The target is a BlaI/MecI/CopY family transcriptional regulator from Eubacteriales: MEQLSKSEKQIMDTFWNSPQPLPASDLLSACVGRTWKARSVFPLVKKLIEKGVLAEVGCVRRGKTYARTFQPAFSRVEYWAEIIKQEDMDGDQLSELTDLLAQHKRSLDLA

The starting binder is an antibody Fv, numbered sequentially along each chain: VH: QVQLVQSGAEVKKPGASVKVSCKASGYTFTNRILHWVRQAPGQGLEWMGRITPGTDRKKYAPRLQDRVTMTRDTSTSTVYMELSSLRSEDTAVYYCARFPISGPEGAYWGQGTTVTVSS VL: DVVMTQSPLSLPVTLGQPASISCKSSQSLQSNEGYNHLNWFQQRPGQSPRRLIYEASKRDSGVPDRFSGSGSGTDFTLKISRVEAEDVGVYYCMQTFLGPHTFGQGTRLEIK

Backbone model:
Amino acid sequence: MEQLSKSEKQIMDTFWNSPQPLPASDLLSACVGRTWKARSVFPLVKKLIEKGVLAEVGCVRRGKTYARTFQPAFSRVEYWAEIIKQEDMDGDQLSELTDLLAQHKRSLDLA
Amino acid sequence: QVQLVQSGAEVKKPGASVKVSCKASGYTFTNRILHWVRQAPGQGLEWMGRITPGTDRKKYAPRLQDRVTMTRDTSTSTVYMELSSLRSEDTAVYYCARFPISGPEGAYWGQGTTVTVSS
Amino acid sequence: DVVMTQSPLSLPVTLGQPASISCKSSQSLQSNEGYNHLNWFQQRPGQSPRRLIYEASKRDSGVPDRFSGSGSGTDFTLKISRVEAEDVGVYYCMQTFLGPHTFGQGTRLEIK
């Protein structure tokens, strides 16, 4: 699994936060803190589909035609788990990572 | 490798219900669309509906919407299709299948489950 | 519902000869981005269906290059350049763009 670029992560975060599939054009207004240019939306979506992290799931009417709609192929957690697996950690390193994540979760629960 | 393994053949009477299972393996179950497609003897294929197991989002063919229910159990990577108020014309082979709406991701089909509705 | 119409419904072919199957949809399957949501499936006798073509013209992995798809919008064609004995079966087109997804009636390919 390829790691996401900054622009790709902004787009995937938009999809991961959306309760419904979105057409690519909706990303222009839905993406929080967007740093990529509007003309890049379709090439970026195409790249995410090629990476296998985004999937087409339907369509929505836009004027006389239909736009494709997409959703994540992996949950946010599934994606990050796959990225972590690629770091080739041994069992001791994975145990330490798990402990650090558990500490972070406890900190968030107390806040 | 991807496999879809379906439950065994069923014989039912008119008015009963049938629930067919499809156990998935060899891929991440939660965010892949699974379709149900049936084929009456000597007939073509009919799309019944689809489910995305991770979100439990469903879409049913309008002709069957009142009688079909699709569910899933993510802990066992299994989807279910239940068809109620069975009629003789529901006699068919029922397939689960994984294929995307569009794009290169591979298409896989279960072995089929024969459901016979007879008095 | 989008109606998918295949022709011919029966296609006897001599081994080694080409075969061509037409599929017409009652509505355009092309998105505003130009993608055509037309798939071709093969069902050999006694077997589950198998996808051959997606996006009208793209061959699925493991599908021999004698199979090709073409067309756009409402008119689509599957071609087999040289029919082999293992090609016997029923061929279905399927649209996956508009709900509900629908199949053509099927084309039975037989060796004569």

The site centres on the target strands carrying E56, V57, C59, Y66 and R68. The light-chain loops gather around Y66 and R68, CDR-H3 lies against E56 and V57, and the other heavy-chain loops reach the target's loops near P21 and F74. Every structure and outcome here is a prediction, with no affinity experiment behind it. Each mutant is compared with the parent sequence, the best design so far.

## Mutant 1

With heavy-chain N31T and S102R and light-chain F97S, predicted affinity falls steeply. In the parent sequence, heavy-chain N31 rests on target A73 and F74, heavy-chain S102 grazes target E56, and light-chain F97 covers target C59 and Y66. Serine would remove most of that nonpolar cover, a plausible cost, but the mutant cannot be placed reliably on the target.

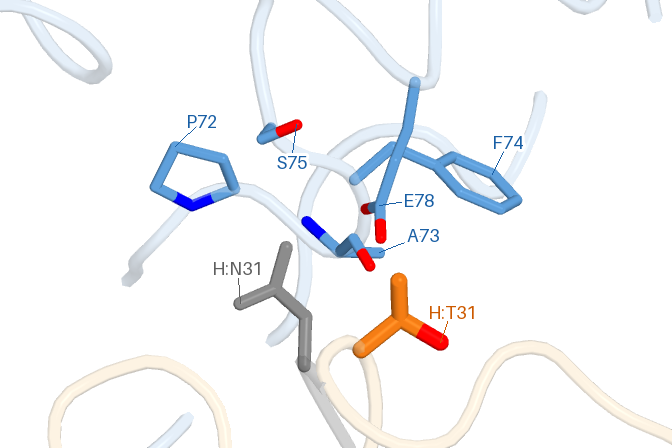
Heavy-chain N31T laid onto the parent pose near target A73 and F74, with the old side chain gray, the new one orange and target residues blue. Each close-up shows one of several predicted models, with close polar atoms joined by dashes; the text counts only contacts that most of the models share.

## Mutant 2

Heavy-chain S102N with light-chain H37Y ranks worse. Light-chain H37 hydrogen-bonds to target E56 and lies against both it and target R68. Both substitutions alter the surroundings of that glutamate, but without a dependable pose their effects cannot be separated.

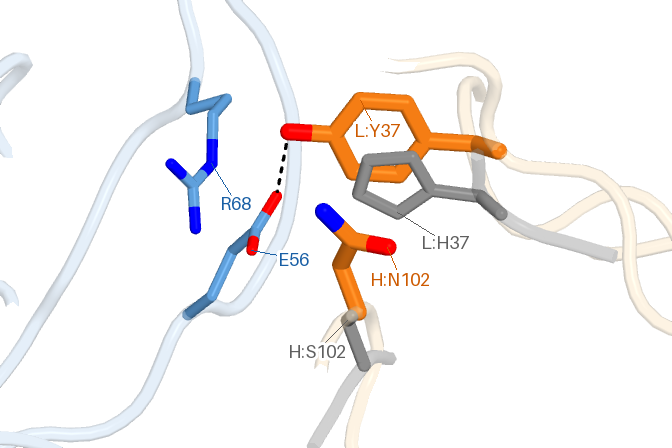
Light-chain H37Y and heavy-chain S102N beside target E56 and R68.

## Mutant 3

Pairing heavy-chain T30N with light-chain H37Y sends computed binding far down. Each original residue hydrogen-bonds to a target glutamate, the threonine to E78 and the histidine to E56. Both replacements can also donate hydrogen bonds, and the uncertain structure leaves the loss unexplained.

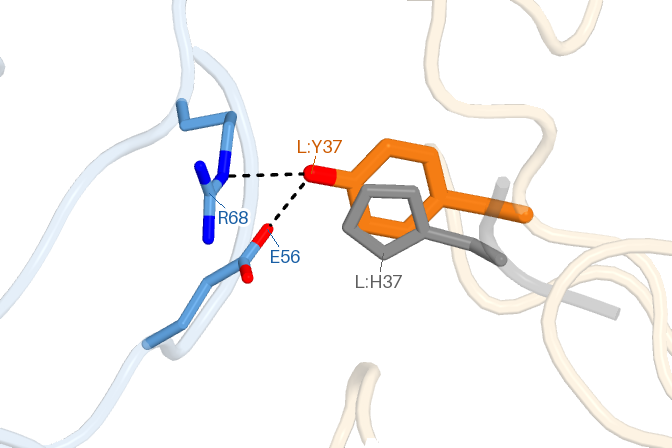
Light-chain H37Y with target E56 and R68.

## Mutant 4

Heavy-chain P53L and R57Q with light-chain N32D and Y35R leave predicted affinity about level, and the parent sequence stays. Heavy-chain Q57 loses arginine's hydrogen bonds to target P19 and Q71, while heavy-chain position 53 remains out of contact. Light-chain D32 keeps the backbone hydrogen bond to target Y66, and light-chain R35 puts a positive charge beside target R68. The pose shifts, trading some contacts for new heavy-chain packing on target A73 and F74, which may offset the costs.

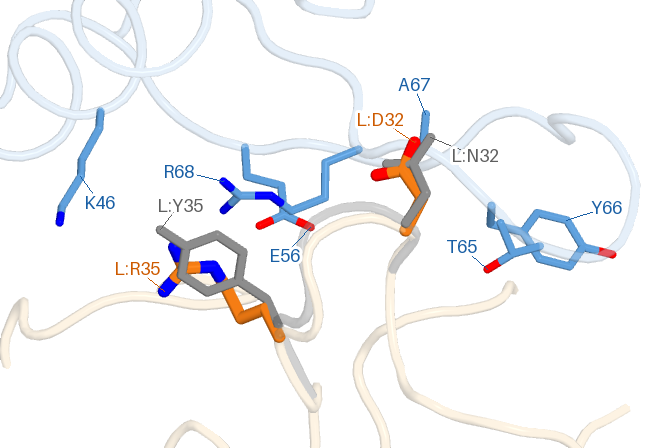
Light-chain N32D and Y35R near target Y66, A67 and R68.

## Mutant 5

Heavy-chain T30K and light-chain H37D are expected to reduce affinity greatly. The residues that bond to target E78 and E56 are both replaced, and no trustworthy pose emerges. Aspartate would bring a negative charge up to target E56, so repulsion is a reasonable guess.

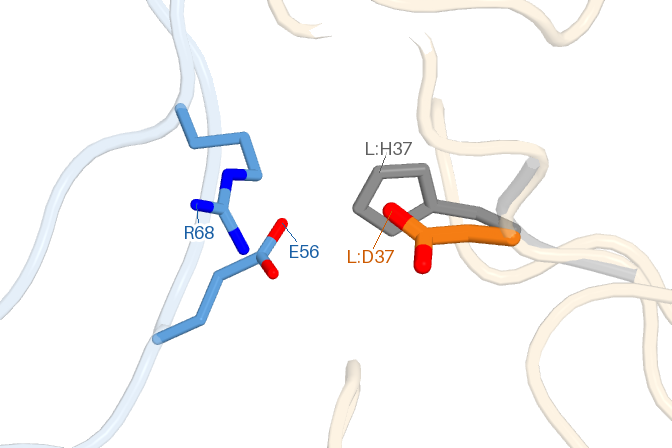
Light-chain H37D laid onto the parent pose by target E56 and R68.

## Mutant 6

With heavy-chain T30E, R32L and R57N, computed binding hardly moves, and none is kept. Heavy-chain E30 loses the hydrogen bond to target E78, and the other two new residues make no lasting contact. As in mutant 4, the bonds made by heavy-chain R57 appear dispensable, perhaps because water can replace them.

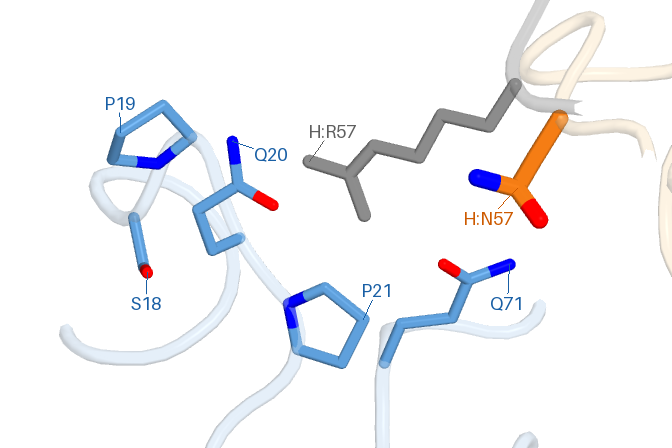
Heavy-chain R57N near target P19, P21 and Q71.

## Mutant 7

The mutant carrying heavy-chain R50F and T52Q and light-chain S31M and H37E is predicted to bind much more weakly. Its contacts are unresolved. Phenylalanine cannot reproduce the hydrogen bond from heavy-chain R50 to the target V57 backbone, and light-chain position 37 again offers an acid to target E56. Either could contribute.

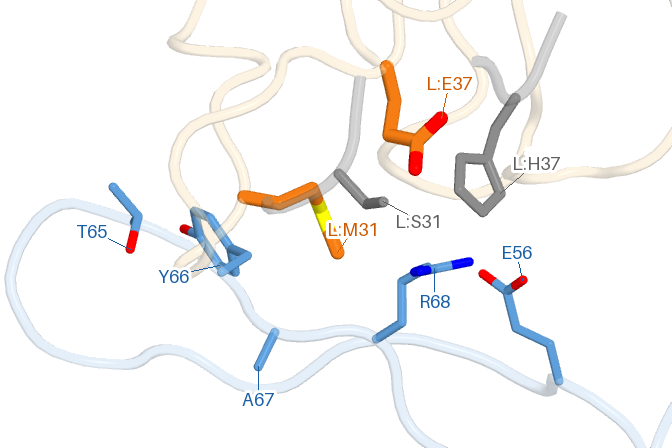
Light-chain S31M and H37E around target E56 and R68.

## Mutant 8

Heavy-chain R57Q with light-chain N32D, Y35R and H37Y ranks far worse. Three of these were tolerated in mutant 4, which casts suspicion on changing target E56's histidine partner in this combination. However, heavy-chain P53L is also absent, and there is no reliable pose to inspect.

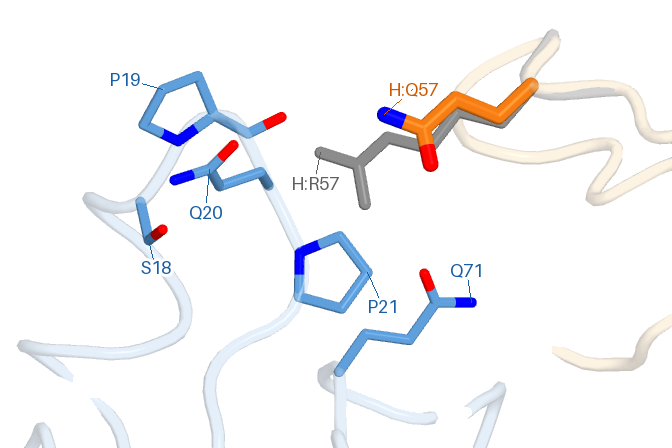
Heavy-chain R57Q overlaid on the parent pose near target P19, P21 and Q71.

## Mutant 9

After heavy-chain T28M and I101Y and light-chain Y35W and L98Y, predicted affinity falls sharply. In order, the original residues lie against target F74, E56 and V57, R68, and Y66. All four side chains grow, so crowding is plausible, though the modelled complex is too uncertain to show it.

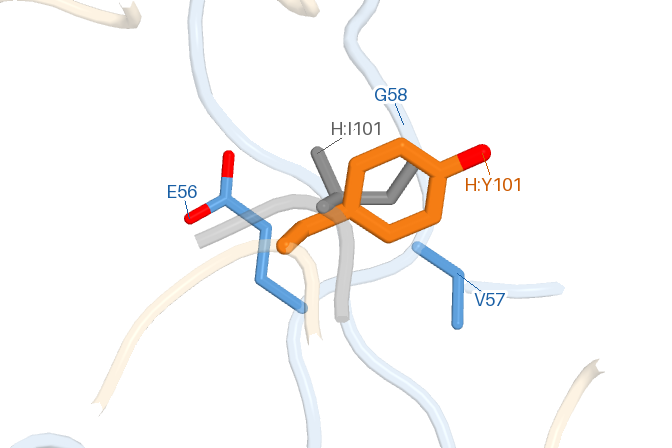
Heavy-chain I101Y overlaid on the parent pose at target E56, V57 and G58.

## Mutant 10

Heavy-chain R57S and light-chain F97R drive computed binding far down. No clear pose remains. Since heavy-chain R57 has been replaced before without net cost, the likelier cause is a charged side chain where light-chain F97 covers target C59 and Y66.

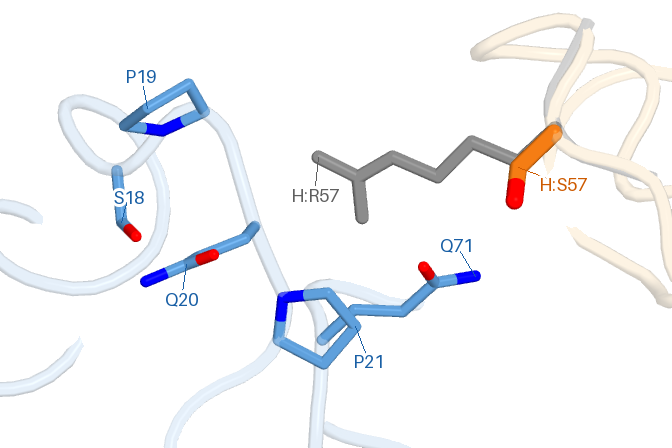
Heavy-chain R57S laid onto the parent pose near target P19, P21 and Q71.

## Mutant 11

Heavy-chain R32G and S102R with light-chain N32Q are expected to reduce affinity. The two original heavy-chain residues only brush the target, while light-chain N32 pairs its backbone with target Y66. Glutamine could in principle do the same, and with the new contacts unknown, the cause stays open.

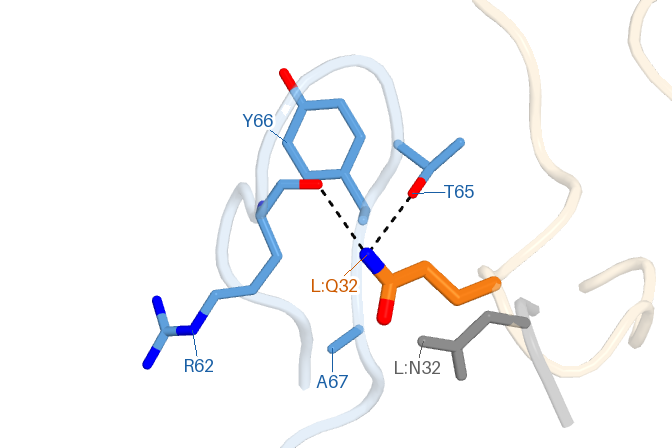
Light-chain N32Q beside target T65, Y66 and A67.

## Mutant 12

With heavy-chain I101V, S102N and G106P, predicted affinity rises, and this becomes the parent sequence. The smaller valine keeps the packing on target E56 and V57. Where serine only grazed target E56, the longer asparagine lies against it and forms a hydrogen bond, a good match of amide to carboxylate. Proline makes no lasting contact but may stiffen CDR-H3. The new bond is an attractive explanation, although heavy-chain S102N was also in mutant 2, so context seems to matter.

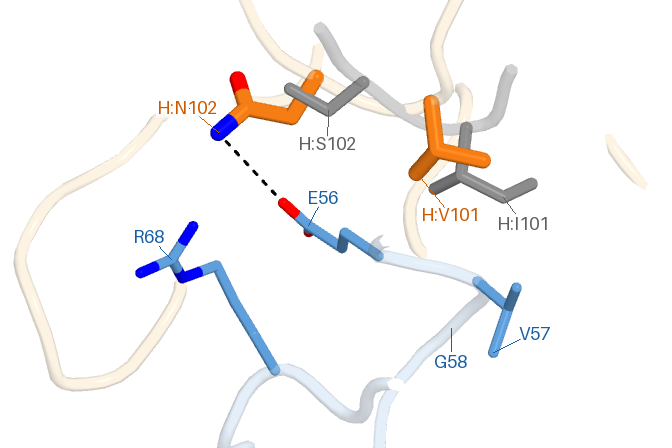
Heavy-chain I101V and S102N against target E56 and V57.

## Mutant 13

Heavy-chain T30N with light-chain F97M ranks better, and both are carried forward. Heavy-chain position 30 rests on target F74 before and after. Light-chain M97 preserves the nonpolar cover over target C59 and Y66, and its backbone now hydrogen-bonds to that of C59. Further bonds join heavy-chain N31 to target G52 and light-chain Q27 to target Y66, so the gain may be spread across the interface.

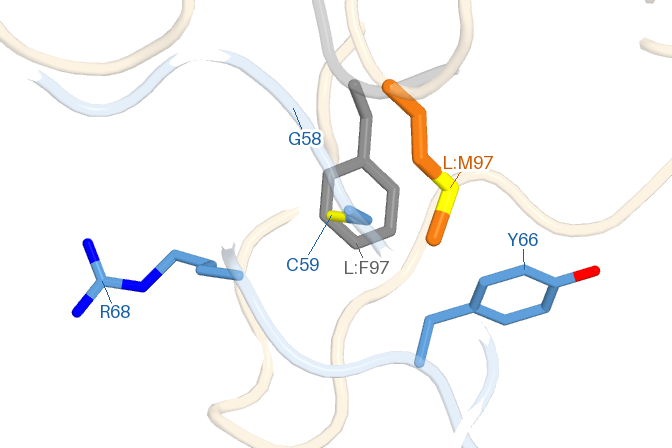
Light-chain F97M beside target C59 and Y66.

## Mutant 14

Adding heavy-chain F99Y and light-chain H37Y makes computed binding go up, and both join the parent sequence. Light-chain Y37 keeps the hydrogen bond to target E56, and its packing moves from target C59 and R68 to E56 and C59. Heavy-chain Y99 has no lasting target contact. Elsewhere, hydrogen bonds to target G52 and V57 are lost.

Light-chain H37Y appeared in three poorer mutants, all lacking the present CDR-H3. The remodelled loop may accommodate the tyrosine, but no mutant isolates that effect.

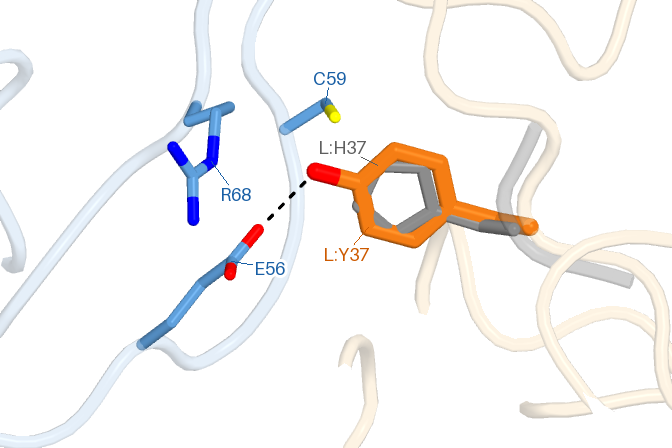
Light-chain H37Y among target E56, C59 and R68.

## Mutant 15

With heavy-chain G54S and V101Y, the Fv is predicted to bind far more weakly. Heavy-chain G54 makes a backbone hydrogen bond with target S75, which may need glycine's flexibility. Tyrosine at heavy-chain 101 again accompanies an unresolved pose, suggesting limited room over target E56 and V57.

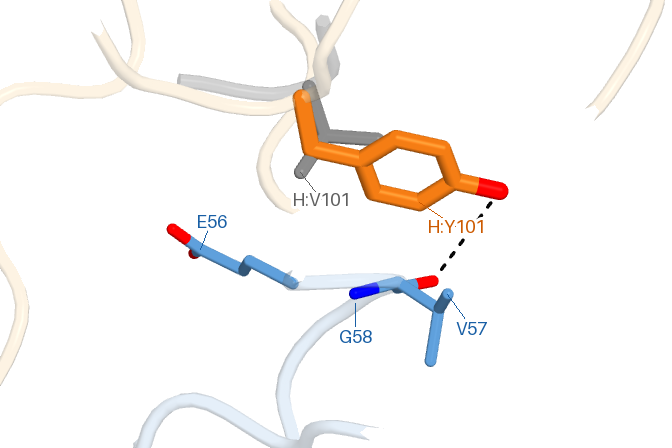
Heavy-chain V101Y at target E56, V57 and G58.

## Mutant 16

Heavy-chain N30T, R57V and P106G with light-chain N32S rank much worse. In the parent sequence, heavy-chain N30 touches target F74 and bonds to E78, heavy-chain R57 bonds to the target S18 backbone, and light-chain N32 pairs with target Y66. Two substitutions undo changes kept earlier, but with no credible pose the loss cannot be assigned.

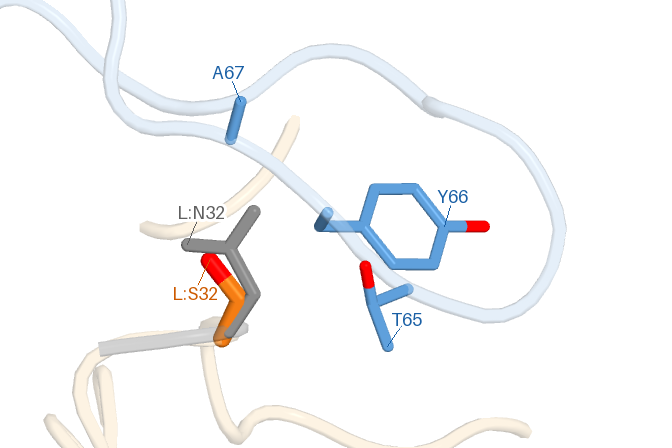
Light-chain N32S next to target T65, Y66 and A67.

## Mutant 17

Heavy-chain R50T and P100V with light-chain M97F and P100T are expected to enhance affinity, and all are kept. Heavy-chain T50 gives up arginine's packing on target V57. Light-chain F97 retains methionine's contacts, including the backbone bond to target C59, and neither chain's position 100 steadily touches the target. The contacts do not explain the gain, though removing two prolines may let the loops settle differently.

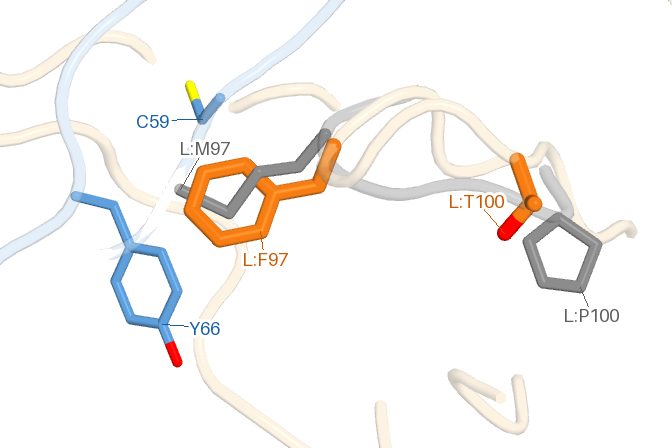
Light-chain M97F and P100T with target C59 and Y66.

## The final design

Mutant 17 is the best overall and ranks far better than the start: VH: QVQLVQSGAEVKKPGASVKVSCKASGYTFNNRILHWVRQAPGQGLEWMGTITPGTDRKKYAPRLQDRVTMTRDTSTSTVYMELSSLRSEDTAVYYCARYVVNGPEPAYWGQGTTVTVSS VL: DVVMTQSPLSLPVTLGQPASISCKSSQSLQSNEGYNYLNWFQQRPGQSPRRLIYEASKRDSGVPDRFSGSGSGTDFTLKISRVEAEDVGVYYCMQTFLGTHTFGQGTRLEIK

It carries heavy-chain T30N, R50T, F99Y, P100V, I101V, S102N and G106P, and light-chain H37Y and P100T.

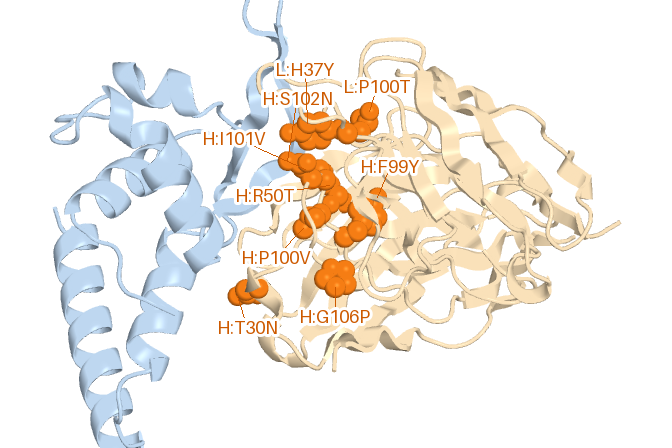
The final complex, with the target pale blue, the binder pale orange and side chains that differ from the start as orange spheres.

## What this target wants

The predictions favor neutral hydrogen-bond donors around target E56, here heavy-chain N102 and, alongside the remodelled CDR-H3, light-chain Y37. They favor a compact aliphatic residue at heavy-chain 101 over target V57, and phenylalanine or methionine at light-chain 97 over target C59 and Y66, with light-chain L98 adjoining. Target R68 takes a salt bridge from light-chain E33 and packing from light-chain Y35, while heavy-chain N30, N31 and T55 cover target F74. Backbone bonds from light-chain N32 and F97 and heavy-chain G54 hold target Y66, C59 and S75, so loop shape probably matters too.

The predictions argue against acids at light-chain 37, serine or arginine at light-chain 97, and tyrosine at heavy-chain 101. Each preference is inferred from substitutions made in groups, and a residue that fares poorly with one set of neighbours may suit another.